# Interface swaps in a nanobody designed against an HxlR-type protein

The target is an HTH hxlR-type domain-containing protein from Sphingomonadaceae, and the sequence used may represent a single domain. The site spans several strands, a proline-rich loop and nearby helical residues, mixing nonpolar surface with charged side chains.

Target sequence: MSPSDRAFSSGVTTPRDPLGLLEGRWILQILLRLKDNDLRFSDLRAALPAISANVLAQRMRDLEAAGLVRRLYLPPPAASQVYALAPSADSLRPALEYLAHWRARHRARAHQEPA

Starting nanobody (VHH) sequence: EVQLLESGGGLVQPGGSLRLSCAASGFTFSNYAMSWVRQAPGKGPEWVSGILKSGDDTYYADSVQGRFTISRDNSKNTLYLQMNSLRAEDTAVYYCARFPPVTGGGYLLGNDPESRGQGTLVTVSS

Here is the predicted structure of the unmutated complex.
């Protein structure tokens, strides 16, 4: 281990593998929805009906803590909030676009094949 | 680096119209919700309008609702504010900004120059 690697722990826990941020159930599905739209919590629930409200809330907290998602606060009169991809997730967007394309093609192949 | 350049301000009579533009560069414009914020002389900043990244969802302060229209053209990296039925109280420097500001939680201009442009002055007087 080089001496420069040891400085990483002095005040902030550095993620060992950034892919770990993406491995939670529903994480990729949430990010794929936020790729193109800023969404209210209720919009995310409607888009992912199998996820419970409590689980979705925890996933959103996890994504905010990881710096992948942030809230936009709409001033009065709307006086509400939407979720958006955080700026630090901009470098992840090309991968999300490829995953969206792959998923669409995989879904089309599975739909066309006999059960 | 993020760059935002406002234009289209000027002197106009009450009841008149102006269209402001904001040219964006240094970031992927279509990934960001955007806003207009104004600051009248001697006053704090006031949020005017916001638009989400697709352009389909728009929001307005009560003071401008029905008179101003925010829009964006993601293919040209440009944000717009059409201002109609202008009043003396609309006199201000108008800034475009990524919405929310980089400082988080706020809708107002921060101290980070990369989160807003230099502004364009709108003067409404008879």
């Amino acid at each position: 281990m080089s001496p420069s690697d040891r400085a990483f722990s002095s005040g902030v826990t550095t993620p060992r593998d950034p892919l770990g941020l993406l491995e939670g159930r529903w994480i990729l599905q949430i990010l794929l929805r936020l790729k193109d739209n800023d969404l209210r919590f209720s919009d995310l629930r409607a888009a992912l009906p199998a996820i419970s409200a409590n689980v979705l809330a925890q996933r959103m907290r996890d994504l905010e803590a990881a710096g992948l998602v942030r809230r936009l606060y709409l001033p009065p009169p709307a006086a509400s909030q939407v979720y958006a991809l955080a700026p630090s997730a901009d470098s992840l967007r090309p991968a999300l676009e490829y995953l969206a394309h792959w998923r669409a093609r995989h879904r089309a192949r599975a739909h066309q094949e006999p059960a | 680096e993020v760059q935002l350049l406002e234009s289209g301000g000027g002197l106009v009579q009450p009841g008149g119209s102006l269209r402001l533009s904001c040219a964006a560069s240094g970031f992927t414009f279509s990934n960001y919700a955007m806003s207009w914020v104004r600051q009248a002389p001697g006053k704090g900043p006031e949020w005017v309008s916001g638009i989400l990244k697709s352009g389909d969802d728009t929001y307005y302060a009560d003071s401008v609702q029905g008179r101003f229209t925010i829009s964006r053209d993601n293919s040209k990296n440009t944000l717009y504010l059409q201002m109609n039925s202008l009043r003396a109280e609309d006199t201000a420097v108008y800034y475009c900004a990524r919405f929310p500001p980089v400082t988080g939680g706020g809708y107002l201009l921060g101290n980070d120059p990369e989160s807003r442009g230099q502004g364009t002055l709108v003067t409404v007087s008879s």

All structures and changes in binding described here come from computation, not experiment. Numbering is sequential along each chain and follows no antibody scheme. Each variant applies swaps to the running best binder, initially the starting nanobody, and is compared with it.

## CDR2 and the strand-facing CDR3

Variant 1, p.Lys53Asp + p.Phe99Ile + p.Gly105Leu, underperforms in silico. Binder Lys53 originally forms a salt bridge with target Asp38 and hydrogen bonds to the target backbone at Leu34 and Lys35, while binder Phe99 rests on target Leu74. The variant cannot be placed reliably. Repulsion between the new aspartate and target Asp38 is plausible, but the swaps are not separated.

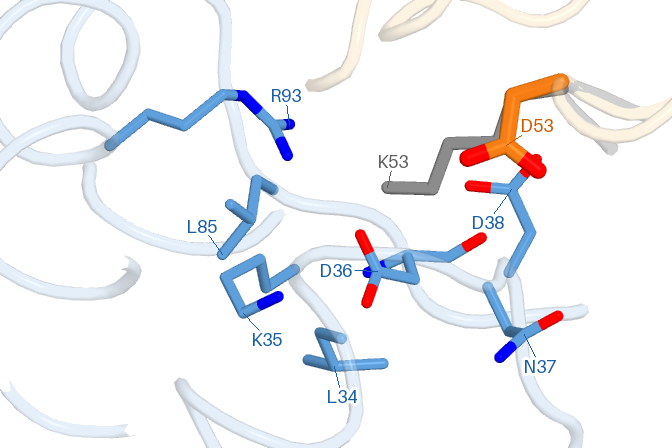
The p.Lys53Asp swap laid onto the earlier pose near target Leu34, Lys35 and Asp38, with the old side chain gray, the new one orange and target residues blue. Here and below, any dashes link polar atoms that lie close in one sampled model; the description keeps to bonds found in a majority of the models.

Variant 2, p.Pro101Glu + p.Val102Ile + p.Tyr107Pro, ranks higher and becomes the running best. Binder Glu101 forms a salt bridge with target Arg70, which proline only grazes. Binder Ile102, replacing a valine with no stable contact, makes a backbone hydrogen bond with target Arg71 and packs against target Arg71, Leu72, Tyr73 and Gln81. Target Tyr73 keeps its contact with binder position 107 and gains packing from binder Phe99 and a backbone bond with binder Pro100. Together, the swaps appear to seat CDR3 along the strand edge.

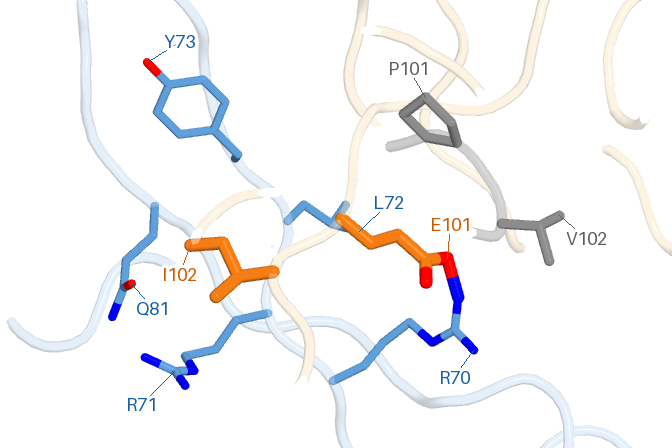
The p.Val102Ile and p.Pro101Glu swaps beside target Arg70 to Tyr73 and Gln81, with the old binder laid onto the new pose.

With variant 3, p.Asn31Glu + p.Glu101Tyr, predicted binding is weaker. Binder position 31 trades hydrogen bonds to target Asp90 and Arg93 for a salt bridge with the latter. Binder Tyr101 lies against target Arg70 and Leu72 but cannot preserve the charge pair. That loss, or a new acid near target Asp90, may outweigh the gains.

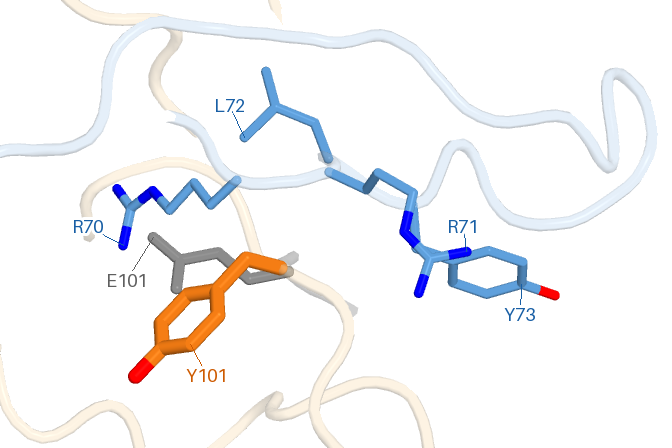
The p.Glu101Tyr swap beside target Arg70 and Leu72.

Variant 4, p.Asn31Glu + p.Phe99Tyr, ranks far lower and yields no dependable pose. In the running best, binder Phe99 contacts target Leu72, Tyr73 and Leu74, a largely nonpolar patch where an added hydroxyl may fit poorly. The hydrogen-bonding binder Asn31 is also replaced, so the cause remains uncertain.

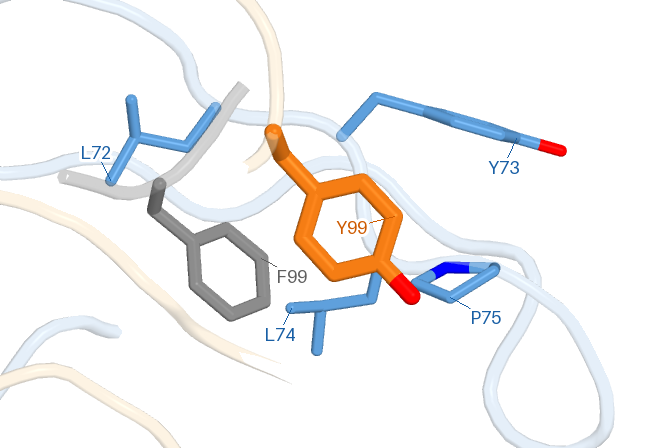
The p.Phe99Tyr swap with target Leu72 to Pro75.

## CDR1 and contacts around target Tyr73

Variant 5, p.Tyr32Leu + p.Thr103Ile, outperforms the running best in silico, and both swaps are carried forward. Binder Tyr32 packs against target Pro87 and hydrogen bonds to target Asp90, whereas leucine only brushes target Arg70 and Pro87. Binder position 103 has no persistent contact before or after. Elsewhere, binder Pro100 gains contact with target Pro75, and binder Tyr59 loses target Ala78. These contacts do not readily explain the improvement.

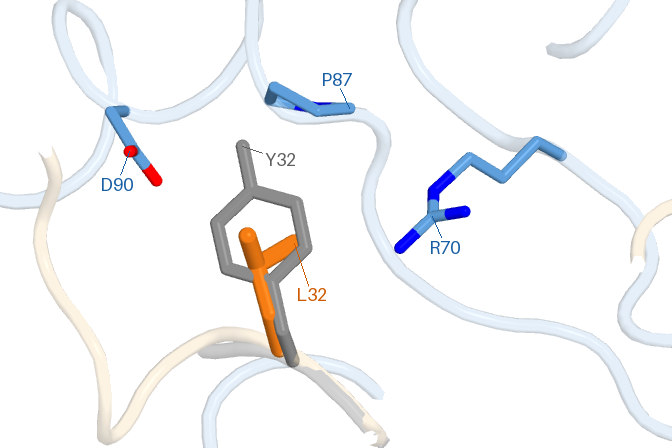
The p.Tyr32Leu swap near target Arg70, Pro87 and Asp90.

In variant 6, p.Leu52Lys + p.Pro107Ala, the modelled interaction gets much weaker. Beforehand, binder Leu52 sits against target Asp38 and binder Pro107 against target Tyr73. Lysine might seem a natural partner for the aspartate, but no reliable pose emerges. Lost packing or a second positive charge beside binder Lys53 could be responsible.

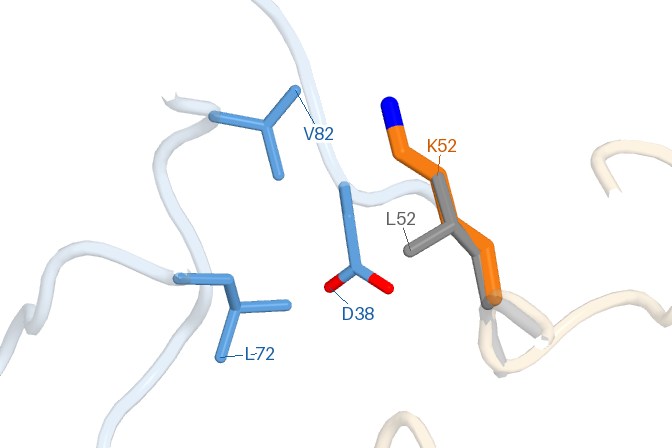
The p.Leu52Lys swap laid onto the earlier pose near target Asp38, Leu72 and Val82.

Variant 7, p.Ser54Leu + p.Ile102Gln, is predicted to be very harmful. Binder Leu54 packs against target Asn37, which serine scarcely reaches. Binder Gln102, however, loses the backbone bond to target Arg71 and the surrounding packing, retaining only a glancing contact with target Tyr73. That tyrosine gains binder Ile103 as a packing partner but loses binder Pro100 and Pro107. A branched nonpolar side chain at binder position 102 probably helps hold the backbone in register.

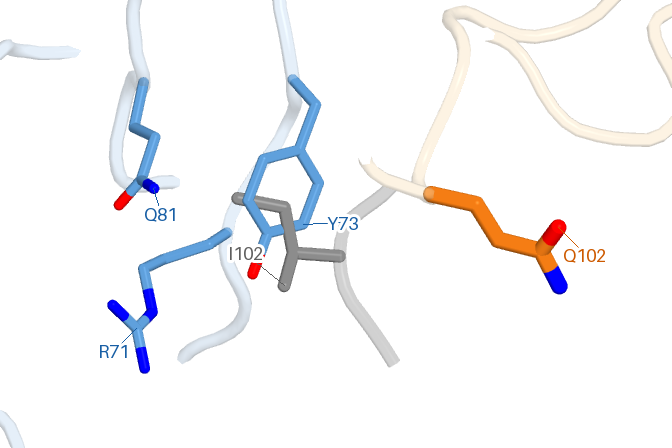
The p.Ile102Gln swap among target Arg71, Tyr73 and Gln81.

For variant 8, p.Asn31Tyr + p.Pro100Gln, predicted binding is much weaker, and the binder's placement is unresolved. In the running best, binder Asn31 bonds to target Asp90 and Arg93, while binder Pro100 pairs with the backbone of target Tyr73 and touches target Pro75. Proline restricts backbone motion, so replacing it may loosen CDR3.

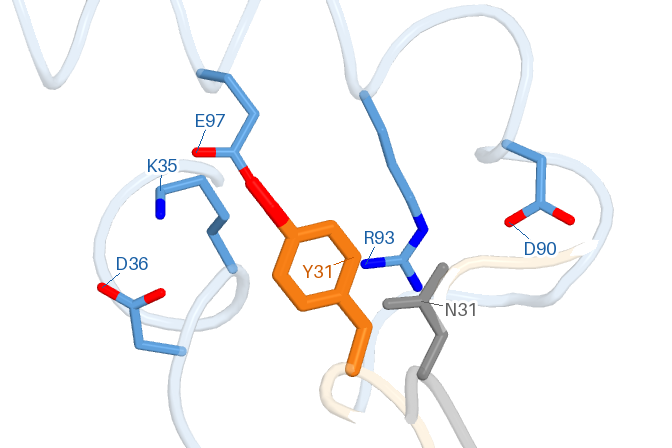
The p.Asn31Tyr swap near target Lys35, Asp90 and Arg93.

Variant 9, p.Leu32Ile + p.Pro107Tyr, is predicted to be harmless but brings no gain and is not kept. Binder position 32 gives up only marginal contacts, and binder Tyr107 meets target Tyr73 as proline does. Either ring apparently supplies adequate packing.

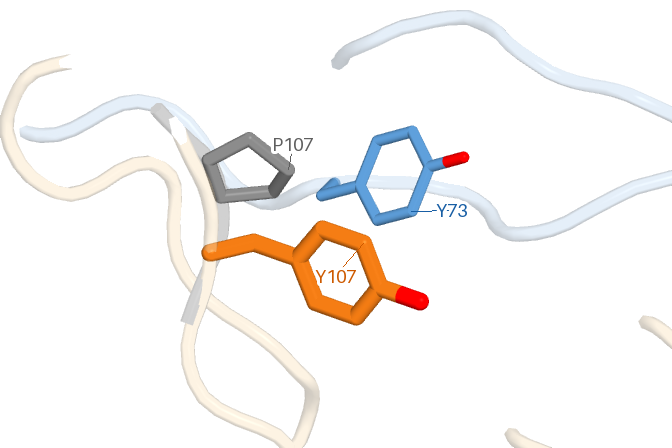
The p.Pro107Tyr swap beside target Tyr73.

Variant 10, p.Ser30Lys + p.Asn31Tyr + p.Phe99Leu, ranks about level, leaving the running best unchanged. Binder position 30 still has no stable contact, and binder Tyr31 replaces hydrogen bonds to target Asp90 and Arg93 with packing. Binder Leu99 retains target Leu72 and Leu74 but releases Tyr73. Tolerance of p.Asn31Tyr here points toward p.Pro100Gln as the likelier problem in variant 8.

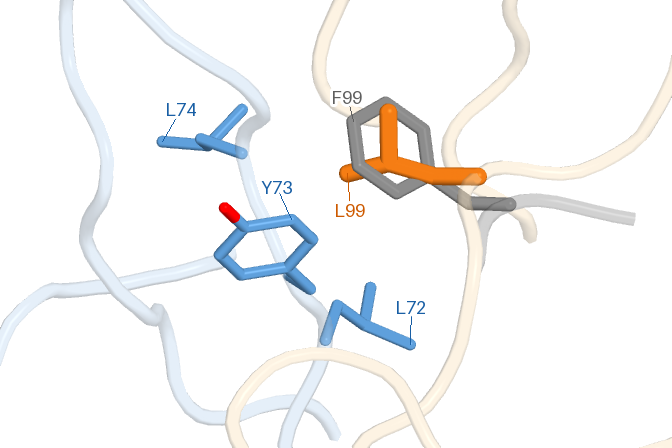
The p.Phe99Leu swap beside target Leu72, Tyr73 and Leu74.

## The strand edge and the target Asn37–Asp38 patch

Variant 11, p.Asn31Gly + p.Leu52Met + p.Pro100Thr, underperforms greatly in silico. Binder Gly31 makes a backbone bond with target Asp38 in place of the bonds to target Asp90 and Arg93. Binder position 52 moves from target Asp38 to Arg40 and Val82, and binder Lys53 loses its backbone bond to that aspartate. Binder Thr100 keeps the backbone bond with target Tyr73 but lacks proline's packing. The damage cannot be assigned to one swap.

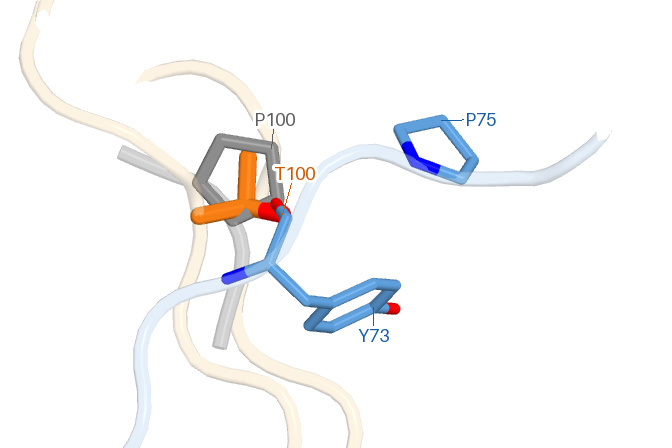
The p.Pro100Thr swap near target Tyr73 and Pro75.

Variant 12, p.Pro100Ala + p.Ile102Val, ranks far lower, with no trustworthy pose. Both original residues pair with the target strand's backbone and pack against it. Trimming both may remove too much rigidity and nonpolar surface at once.

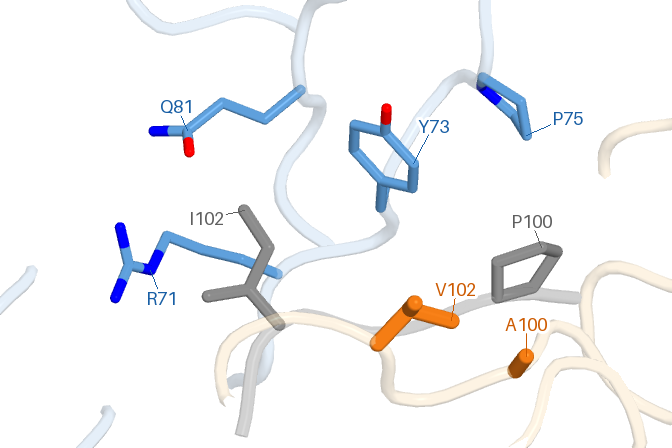
The p.Ile102Val and p.Pro100Ala swaps laid onto the earlier pose near target Arg71, Tyr73, Pro75 and Gln81.

With variant 13, p.Asp56Arg + p.Phe99Leu, the modelled interaction gets stronger, giving a new running best. Binder Arg56 hydrogen bonds to target Asn37, whereas the shorter aspartate has no lasting contact. Binder Leu99 again keeps target Leu72 and Leu74 while releasing Tyr73. Binder Ile102 gains target Leu72, and binder Pro100 loses its packing but retains its backbone bond. Similar CDR3 changes accompany no gain in variant 10, which suggests a contribution from the arginine without isolating it.

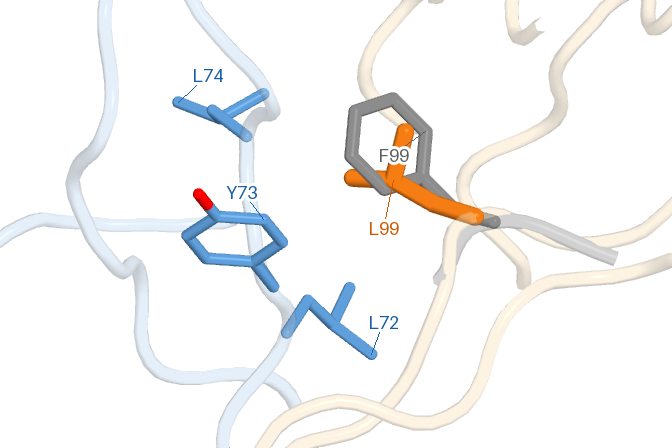
The p.Phe99Leu swap along target Leu72 to Leu74.

Variant 14, p.Lys53Tyr + p.Ser54His, is predicted to be harmful. Binder Tyr53 only packs against target Asn37, forfeiting lysine's salt bridge and hydrogen bonds, and binder His54 finds no stable partner. The pose shifts, taking binder Asn31 from target Asp90 and Arg93 toward Asp36 and Asp38. Together with variant 1, this suggests that the lysine anchors CDR2.

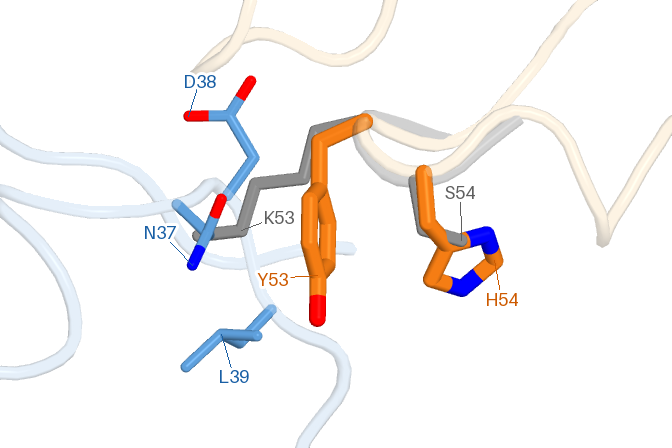
The p.Lys53Tyr and p.Ser54His swaps near target Asn37, Asp38 and Leu39, with the old binder laid onto the new pose.

Variant 15, p.Leu32Ile + p.Ile102Val + p.Pro107Tyr, leaves predicted binding about the same and is not adopted. Binder Ile32 remains peripheral, and binder Tyr107 maintains contact with target Tyr73. Binder Val102 loses target Leu72 but preserves the backbone bond and the other packing. Valine thus appears adequate in this setting, making p.Pro100Ala the more likely liability in variant 12.

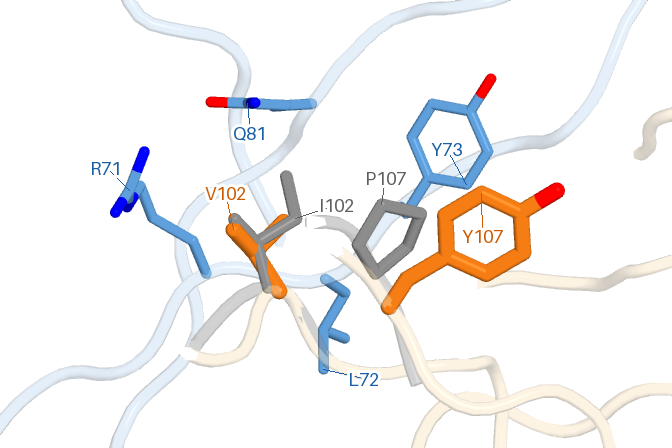
The p.Ile102Val and p.Pro107Tyr swaps beside target Arg71, Leu72, Tyr73 and Gln81.

## The complete interface

The best design overall is variant 13, which ranks far higher than the start and has a moderately confident predicted interface. It carries p.Tyr32Leu + p.Asp56Arg + p.Phe99Leu + p.Pro101Glu + p.Val102Ile + p.Thr103Ile + p.Tyr107Pro.

Final sequence: EVQLLESGGGLVQPGGSLRLSCAASGFTFSNLAMSWVRQAPGKGPEWVSGILKSGRDTYYADSVQGRFTISRDNSKNTLYLQMNSLRAEDTAVYYCARLPEIIGGGPLLGNDPESRGQGTLVTVSS

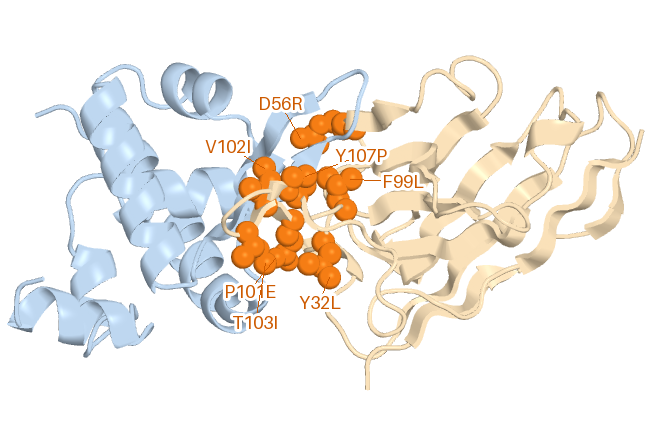
The final complex, with the target pale blue, the binder pale orange and side chains that differ from the start as orange spheres.

The predictions favor a CDR3 that pairs with the target backbone at Arg71 and Tyr73. On the binder, this means a nonpolar leucine or phenylalanine at 99, proline at 100, glutamate at 101 facing target Arg70, isoleucine or valine at 102, and proline or tyrosine at 107. In CDR2, they favor Leu52 and Lys53 against target Asp38, with Arg56 reaching target Asn37. Binder Asn31 suits target Asp90 and Arg93, although tyrosine can be tolerated, and an aliphatic residue suffices at binder position 32. Binder Trp47, Tyr59 and Asp62 contact the target's Leu74 to Pro77 stretch but are untested.

Because every variant combines swaps, these preferences are inferences. The predictions argue against replacing binder Leu52, Lys53 or Pro100, removing the acid at 101, or introducing glutamate or glycine at 31, tyrosine at 99 or polar glutamine at 102.